# An antibody Fv against a Bradyrhizobium helix-turn-helix protein

A glutamine near the end of a helix offers its polar side chain amid the leucines and arginines of this site. The target is a helix-turn-helix domain-containing protein from Bradyrhizobium, and the binder is an antibody Fv.

Target sequence: MDQQKLDRAIGRRLKTLRTQAGMTLNELAGRSGVSRAMIGRVERAQSSATAALLNKLCAALDVTLSDVVALAEKPPERLVRLGG

Starting VH and VL: VH: EVQLVESGAEVKKPGASVKVSCKASGYDDIFYAMHWVRQAPGQRLEWMGWILFINGNTKYSQKFQDRVTITRDTSASTAYMELSSLRSEDTAIYYCARPPPEEEIGDSDSDSGPLEYWGQGTLVTVSS VL: QSALTQPASVSGSPGQSITISCTGTSSNIGGYNDVSWFQQHPGKAPKLMLYDVSKRPSGVSSRFSGSKSGNTASLTISGLQAEDEADYYCSSRASNGKRVFGGGTKLTVL

Backbone model:
Amino acid sequence: MDQQKLDRAIGRRLKTLRTQAGMTLNELAGRSGVSRAMIGRVERAQSSATAALLNKLCAALDVTLSDVVALAEKPPERLVRLGG
Amino acid sequence: EVQLVESGAEVKKPGASVKVSCKASGYDDIFYAMHWVRQAPGQRLEWMGWILFINGNTKYSQKFQDRVTITRDTSASTAYMELSSLRSEDTAIYYCARPPPEEEIGDSDSDSGPLEYWGQGTLVTVSS
Amino acid sequence: QSALTQPASVSGSPGQSITISCTGTSSNIGGYNDVSWFQQHPGKAPKLMLYDVSKRPSGVSSRFSGSKSGNTASLTISGLQAEDEADYYCSSRASNGKRVFGGGTKLTVL
């Protein structure tokens, strides 16, 4: 997976985790110490996040960096049905 | 396409517990919350809580927090809702609901996980 | 009672537009754009019609639109059709990451 695809996958997964946990950007910023603007840019893949920044976000979301990165490198498996 | 299939109807006596299951199929994702929402006959929808599949974190409605337990089995793509100390007013249809998989959300700027997919509902009847 | 207030019923004639209100507080509707609307026909599970105040899921008619002002969200249905007759529920994120539903509105198409 090239860097742009990895950045998009990580950003999408971080946004999904944040919204599913019922957090606004301001709330994640407060819990993580990462600015609201930077979180937004990372979620939209407009900036590549450093490992240090990702660790802060993952800790605030109660997940591990390795989980988010590993799952982002493997696209979600889709059930393929014959005839569908 | 996500499909949510819930376990069958239950008849319980007051004081018992019930555990309803909700199996998700169509995608093998864990970056979502499964919500539980109930509806007593002729009444409004009531949110009970959610569980985030990746880590098992939960949030519960204050009304139900002393009696509800939501769990999940990631390998079975199944969430469970257990309600204890049942009363007659717990007679209701119990729904599970979840947002679309992350890949269907795309690069949307949504700030929420919209509850697009719903199970068929499980009727739990509590009677003596 | 729920934290979100909806009128108990609304009626309209085919072809008309109607609006259903959903009033909460600064701790839910007023504080967050995570507001959804659901349509429910008798015996059926709810169907998501709008999310994030005004966004439509794929397959939902553009006759359904939404807005928010202060602590009140609104669902507007234009060009009413017989199949629009149903119960409608709003839902919002609340502070603390929990959700709340409105009491529901029965829409009758006369």
């Amino acid at each position: 997976m090239d860097q742009q695809k990895l950045d998009r996958a990580i950003g999408r997964r971080l946004k999904t985790l944040r919204t599913q946990a019922g957090m606004t950007l301001n709330e994640l910023a407060g819990r993580s110490g990462v600015s609201r603007a930077m979180i937004g840019r990372v979620e939209r893949a407009q900036s590549s996040a450093t490992a240090a920044l990702l660790n802060k976000l993952c800790a605030a979301l109660d997940v591990t960096l390795s989980d988010v990165v590993a799952l982002a490198e493997k696209p979600p498996e889709r059930l393929v049905r014959l005839g569908g | 396409e996500v499909q949510l299939v819930e376990s069958g109807a239950e008849v319980k006596k007051p004081g018992a517990s019930v555990k309803v299951s909700c199996k998700a199929s169509g995608y093998d994702d864990i970056f979502y919350a499964m919500h539980w929402v109930r509806q007593a006959p002729g009444q409004r929808l009531e949110w009970m809580g959610w569980i985030l599949f990746i880590n098992g974190n939960t949030k519960y409605s204050q009304k139900f927090q002393d009696r509800v337990t939501i769990t999940r089995d990631t390998s079975a793509s199944t969430a469970y809702m257990e309600l204890s100390s049942l009363r007659s007013e717990d007679t209701a249809i119990y729904y599970c609901a979840r947002p679309p998989p992350e890949e269907e959300i795309g690069d949307s700027d949504s700030d929420s996980g919209p509850l697009e997919y719903w199970g068929q509902g499980t009727l739990v009847t509590v009677s003596s | 009672q729920s934290a979100l207030t909806q009128p108990a019923s609304v009626s309209g004639s085919p072809g008309q537009s109607i609006t259903i209100s959903c009033t909460g507080t600064s701790s839910n509707i007023g504080g967050y754009n995570d507001v959804s609307w659901f349509q429910q026909h008798p015996g059926k599970a709810p169907k998501l019609m709008l999310y994030d105040v005004s966004k439509r899921p794929s397959g939902v008619s553009s006759r359904f639109s939404g807005s928010k002002s202060g602590n009140t969200a609104s669902l507007t249905i234009s060009g009413l059709q017989a199949e629009d007759e149903a119960d409608y529920y709003c839902s919002s994120r609340a502070s603390n990451g929990k959700r709340v539903f409105g009491g529901g509105t029965k829409l009758t198409v006369l």

All structures here are models, and every effect on binding is predicted from them rather than measured. Numbering is sequential along each chain. Binder residues are marked VH or VL, and unmarked residues belong to the target.

That glutamine, Q20, initially hydrogen-bonds to the backbone of VH A33. CDR-H2 lies along A21, D62 and V63, while CDR-H3 reaches R12, R13 and K15. Each variant is compared with the baseline, the best design so far.

## VH I54->K

VH I54->K is a large predicted regression from the baseline. The CDR-H2 isoleucine rests against V63, and with lysine the complex cannot be modelled reliably. A flexible, charged side chain is probably a poor partner for this nonpolar spot.

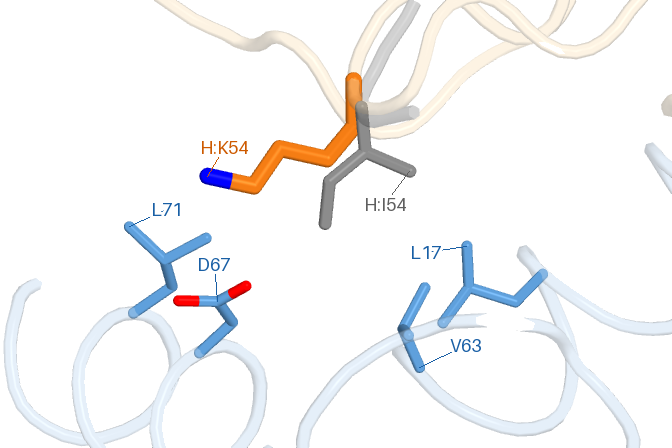
VH I54->K on the earlier pose near L17, V63, D67 and L71, with the old side chain gray, the new one orange and target residues blue. Dashes in these pictures mark polar contacts in a single prediction; the text goes by what most predictions agree on, which may be fewer bonds.

## VH F31->R

Modelling suggests that VH F31->R costs the binder much of its affinity. The CDR-H1 phenylalanine lies against R13, L17 and L71, whereas the variant has no dependable placement. The flat, nonpolar ring likely fits this patch closely, and arginine replaces it with a positive charge near R13.

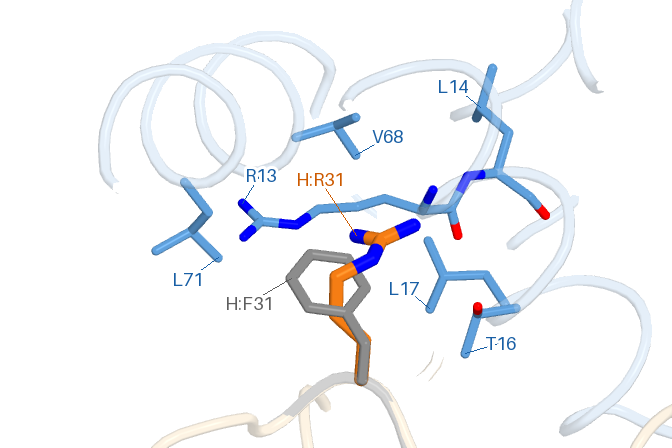
VH F31->R on the earlier pose, near R13, L17 and L71.

## VH F31->V and VL R93->N

Predicted binding deteriorates sharply after VH F31->V and VL R93->N, leaving the pose uncertain. Valine is hydrophobic but has less reach than phenylalanine. In CDR-L3, VL R93 hydrogen-bonds to the G22 backbone and forms a salt bridge with E27, which neutral asparagine cannot do. Either substitution could be responsible.

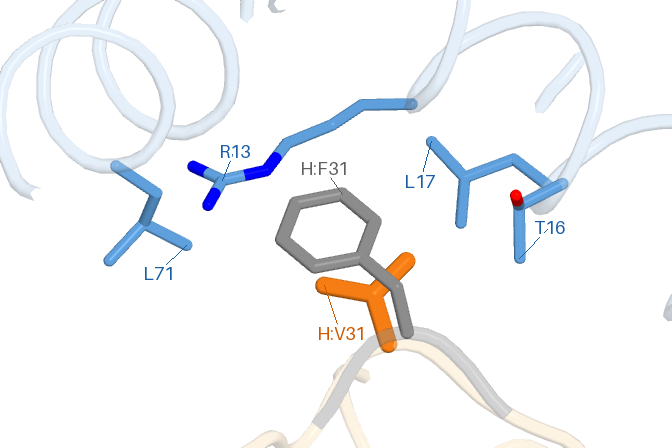
VH F31->V on the earlier pose, near R13, L17 and L71.

## VH L52->I and VH E102->Y

VH L52->I with VH E102->Y brings no clear predicted change, and the baseline stays. The CDR-H2 isoleucine keeps leucine's contact with Q20 and adds A21. In CDR-H3, glutamate's contacts with R12 and R13, including the R13 salt bridge, give way to a tyrosine that only grazes R12 and T16. VH N55 also loses its hydrogen bond to the D62 backbone. Gains may offset losses, but the salt bridge appears dispensable here.

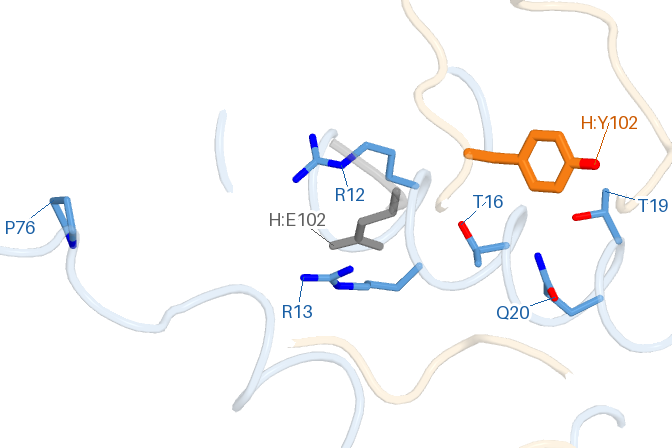
VH E102->Y near R12, R13 and T16.

## VH F31->Y and VH E103->D

With VH F31->Y and VH E103->D, modelled affinity falls steeply and no reliable complex emerges. Tyrosine adds a hydroxyl to the ring beside L17 and L71. Aspartate shortens a CDR-H3 side chain that only brushes P76 and R78. The altered ring is a plausible cause, though the effects are not separated.

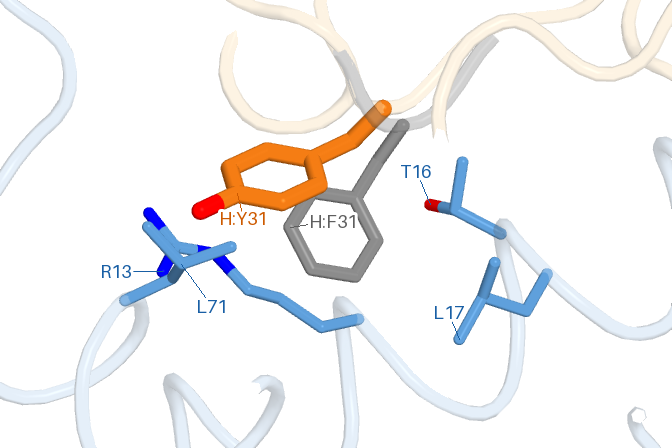
VH F31->Y on the earlier pose, near R13, L17 and L71.

## VH S108->G and VH S110->G

Binding is predicted to be far weaker after VH S108->G and VH S110->G, with no settled pose. Both CDR-H3 serines hydrogen-bond to K15 through their backbones. Glycine retains those atoms, so the cause may be a change in the loop's preferred shape.

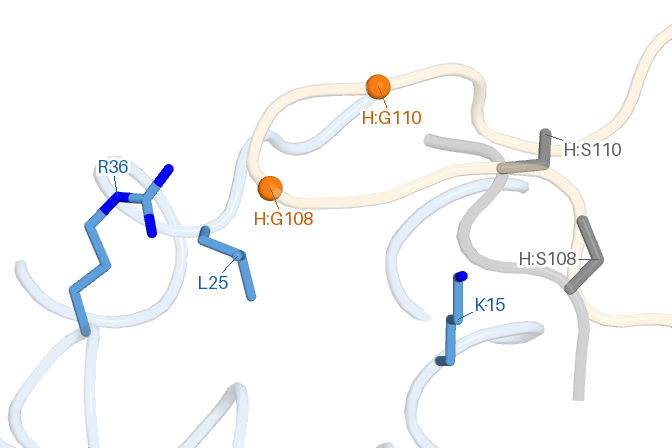
VH S108->G and VH S110->G on the earlier pose, near K15, L25 and R36.

## VH P101->D and VL D34->S

VH P101->D with VL D34->S is a predicted improvement and becomes the baseline. Neither original residue touches the target steadily. The new CDR-H3 aspartate only skims R78, and the CDR-L1 serine makes no steady contact.

The pose shifts, bringing VH D111 against T24. VH I30 leaves L71, and VH E102 loses its R12 contact and R13 salt bridge. Removing proline may let CDR-H3 settle differently, but the contacts do not explain the gain or assign it to either substitution.

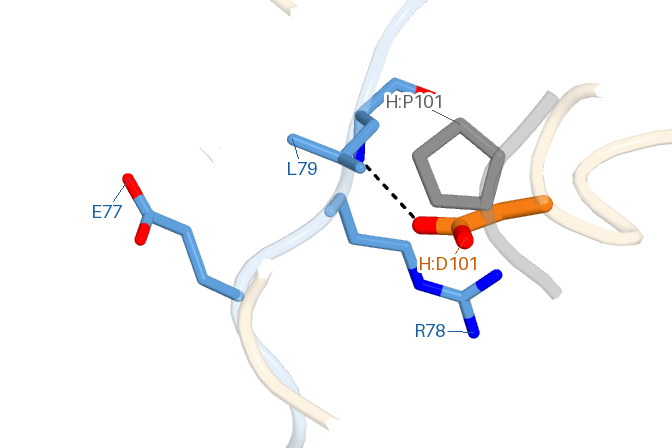
VH P101->D near E77, R78 and L79.

## VH G26->F and VH S108->Y

Modelling indicates a large loss of affinity upon VH G26->F and VH S108->Y, and the binder's placement becomes uncertain. The CDR-H1 glycine has no steady target contact, while the serine's backbone binds K15. Either ring might disturb a loop shaped around a small residue.

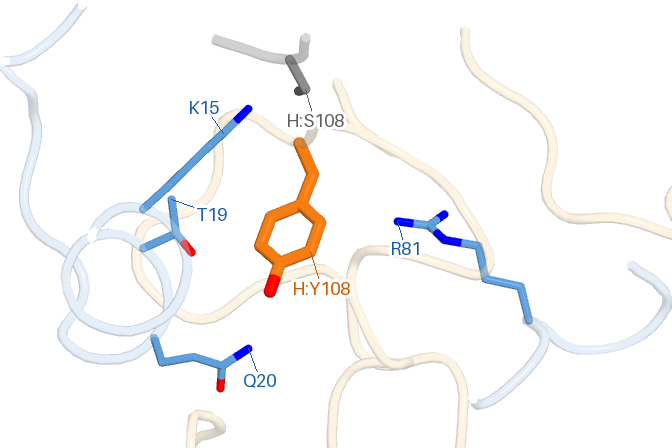
VH S108->Y on the earlier pose, near K15, T19 and Q20.

## VH D28->P and VH L52->V

Expected binding drops heavily after VH D28->P and VH L52->V, without a trustworthy pose. The aspartate has no steady contact, and the leucine now only brushes L17 and Q20, so lost contacts explain little. Proline could distort CDR-H1, or valine could leave a gap.

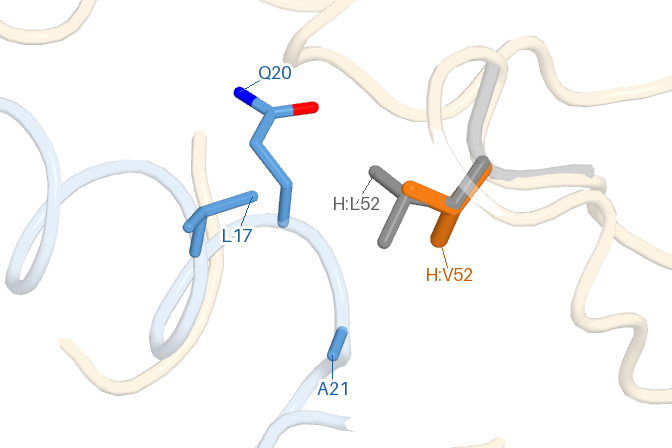
VH L52->V on the earlier pose, near L17, Q20 and A21.

## VH E103->Y

VH E103->Y is a major predicted step down from the baseline, and the complex loses its defined arrangement. This glutamate has no steady target contact, so the contacts offer no explanation. It may support the conformation of CDR-H3.

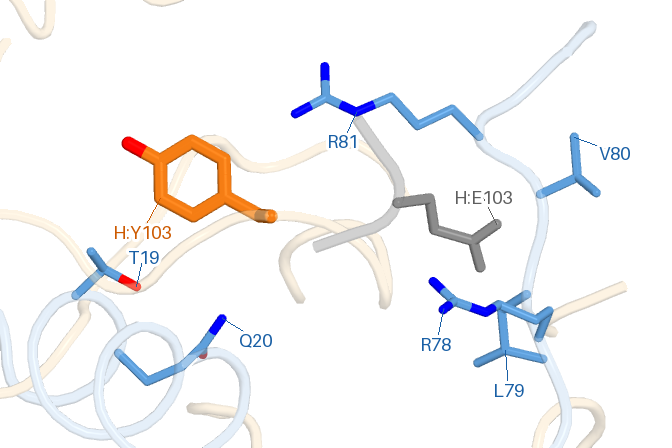
VH E103->Y on the earlier pose, near Q20, R78 and R81.

## VH F31->W and VH D111->Q

The models suggest that VH F31->W with VH D111->Q greatly weakens affinity, and they give no dependable pose. Tryptophan may be too large for phenylalanine's place against R13, L17 and L71. Glutamine removes the charge from the CDR-H3 residue beside T24, which could also matter.

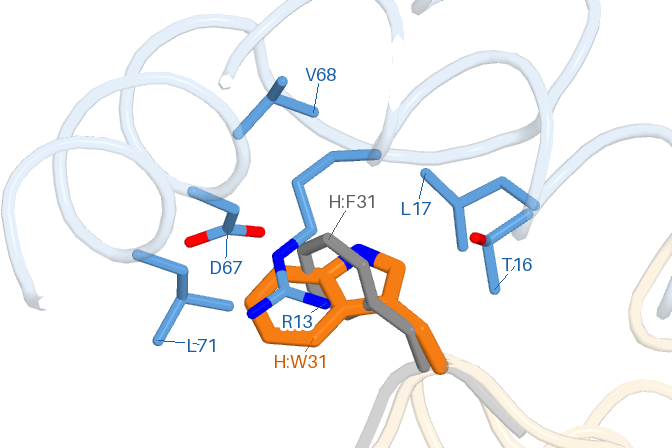
VH F31->W on the earlier pose, near R13, L17 and L71.

## VH E103->W and VH S108->V

Computed binding worsens greatly after VH E103->W and VH S108->V, and the pose is unresolved. A large ring replaces a glutamate with no steady contact, echoing the tyrosine variant. Branched valine may also alter the backbone that meets K15, but its share is unknown.

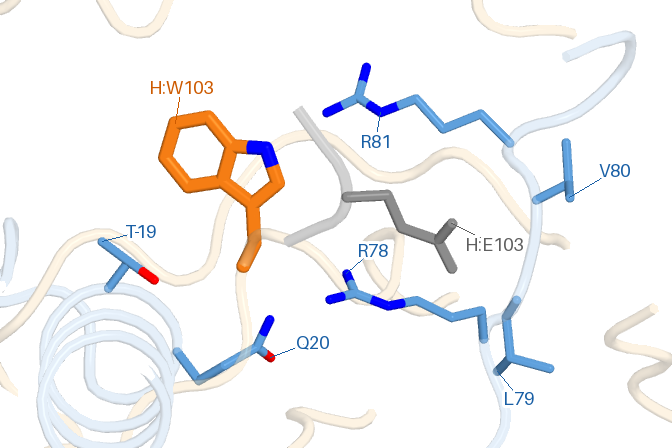
VH E103->W on the earlier pose, near Q20, R78 and R81.

## VH Y27->F and VH D111->M

VH Y27->F with VH D111->M is predicted to fall far below the baseline, with no reliable placement. The CDR-H1 tyrosine, which only grazes E77, loses its hydroxyl, and the aspartate against T24 becomes nonpolar. Both variants that neutralize VH D111 fare poorly, hinting that its charge matters, though each has a second substitution.

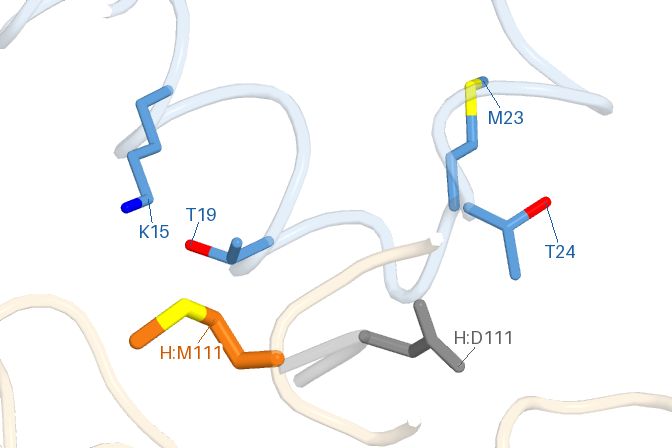
VH D111->M near K15, T19, M23 and T24.

## VH Y32->I

Upon VH Y32->I, the binder loses much of its modelled affinity and its pose becomes doubtful. The tyrosine's faint contact with Q20 hardly accounts for this. Its ring may brace CDR-H1, where the neighboring VH F31 and VH A33 both engage the target.

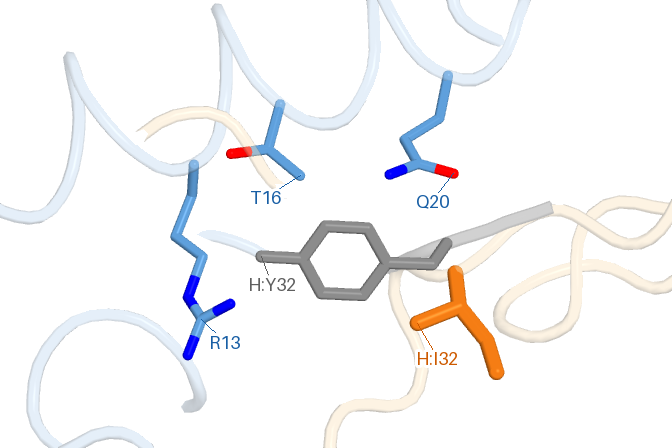
VH Y32->I near R13, T16 and Q20.

## VH D101->S and VL G97->A

Predicted binding improves after VH D101->S and VL G97->A, and both pass into the baseline. Where aspartate only skimmed R78, serine's backbone hydrogen-bonds to T16. In CDR-L3, alanine turns a glancing contact with G22 into a close one, plausibly because a target glycine leaves room for a methyl group. Either or both may provide the gain.

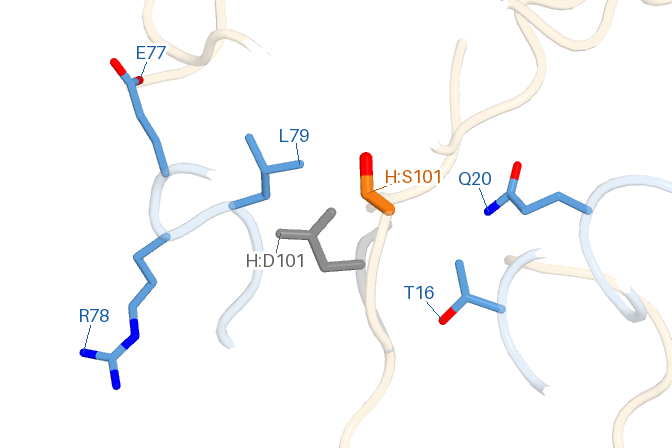
VH D101->S near T16, Q20 and R78.

## VH G113->V

VH G113->V is a predicted advance on the baseline and is kept. The CDR-H3 glycine only brushes T19, whereas valine sits against Q20. VH E102 gains contacts with R13 and T16, including a hydrogen bond to T16, while VH F31 loses L17. Valine probably fills space beside the glutamine and may steady the loop.

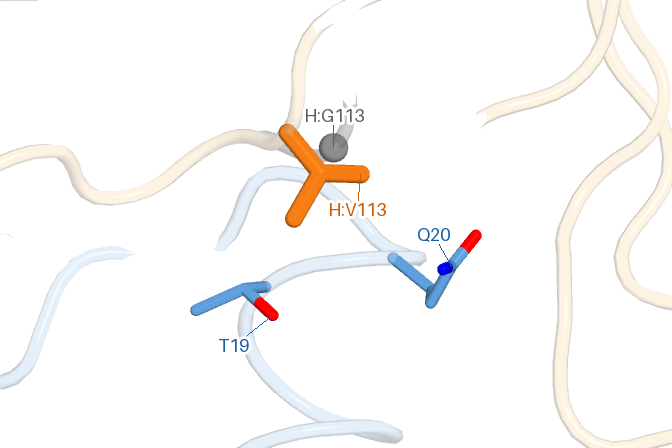
VH G113->V near T19 and Q20.

## The resulting design

The best design carries VH P101->S (by way of aspartate), VH G113->V, VL D34->S and VL G97->A. It is predicted to bind far better than the starting Fv, and its interface is modelled with confidence.

Final VH and VL: VH: EVQLVESGAEVKKPGASVKVSCKASGYDDIFYAMHWVRQAPGQRLEWMGWILFINGNTKYSQKFQDRVTITRDTSASTAYMELSSLRSEDTAIYYCARPPSEEEIGDSDSDSVPLEYWGQGTLVTVSS VL: QSALTQPASVSGSPGQSITISCTGTSSNIGGYNSVSWFQQHPGKAPKLMLYDVSKRPSGVSSRFSGSKSGNTASLTISGLQAEDEADYYCSSRASNAKRVFGGGTKLTVL

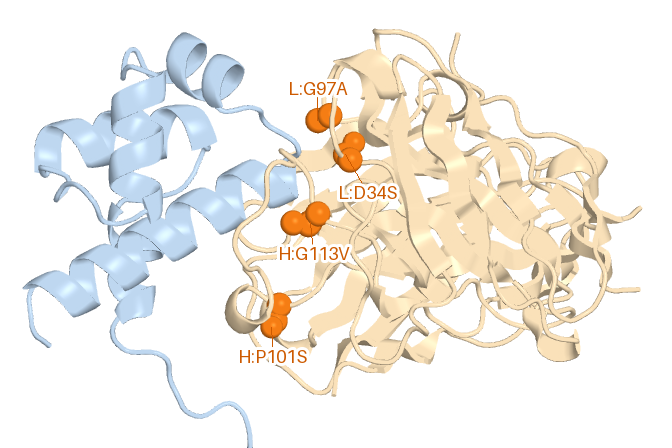
The final complex, with the target pale blue, the binder pale orange and side chains that differ from the start as orange spheres.

## What this target wants

The predictions favor nonpolar side chains of closely matched size: VH F31 against R13 and L71, VH I54 against V63, VH W50 against A21 and VL A97 against G22. Q20 is best enclosed by VH P99 and VH V113 while it hydrogen-bonds to the VH A33 backbone. A small serine suits VH position 101.

Polar partners complete the modelled interface. VH D111 pairs with R18, VL R93 with E27, and VH E102 with R13, although that last salt bridge seems optional. VH N55 and VH N57 supply hydrogen bonds around L61 and D62.

The predictions argue against positive charge at VH positions 31 and 54, and against replacing VH Y32 with isoleucine or VH E103 with an aromatic residue, despite their scant contacts. Other replacements of VH F31, and those of VH S108, VH S110 and VH D111, also look risky, though that evidence comes only from paired substitutions.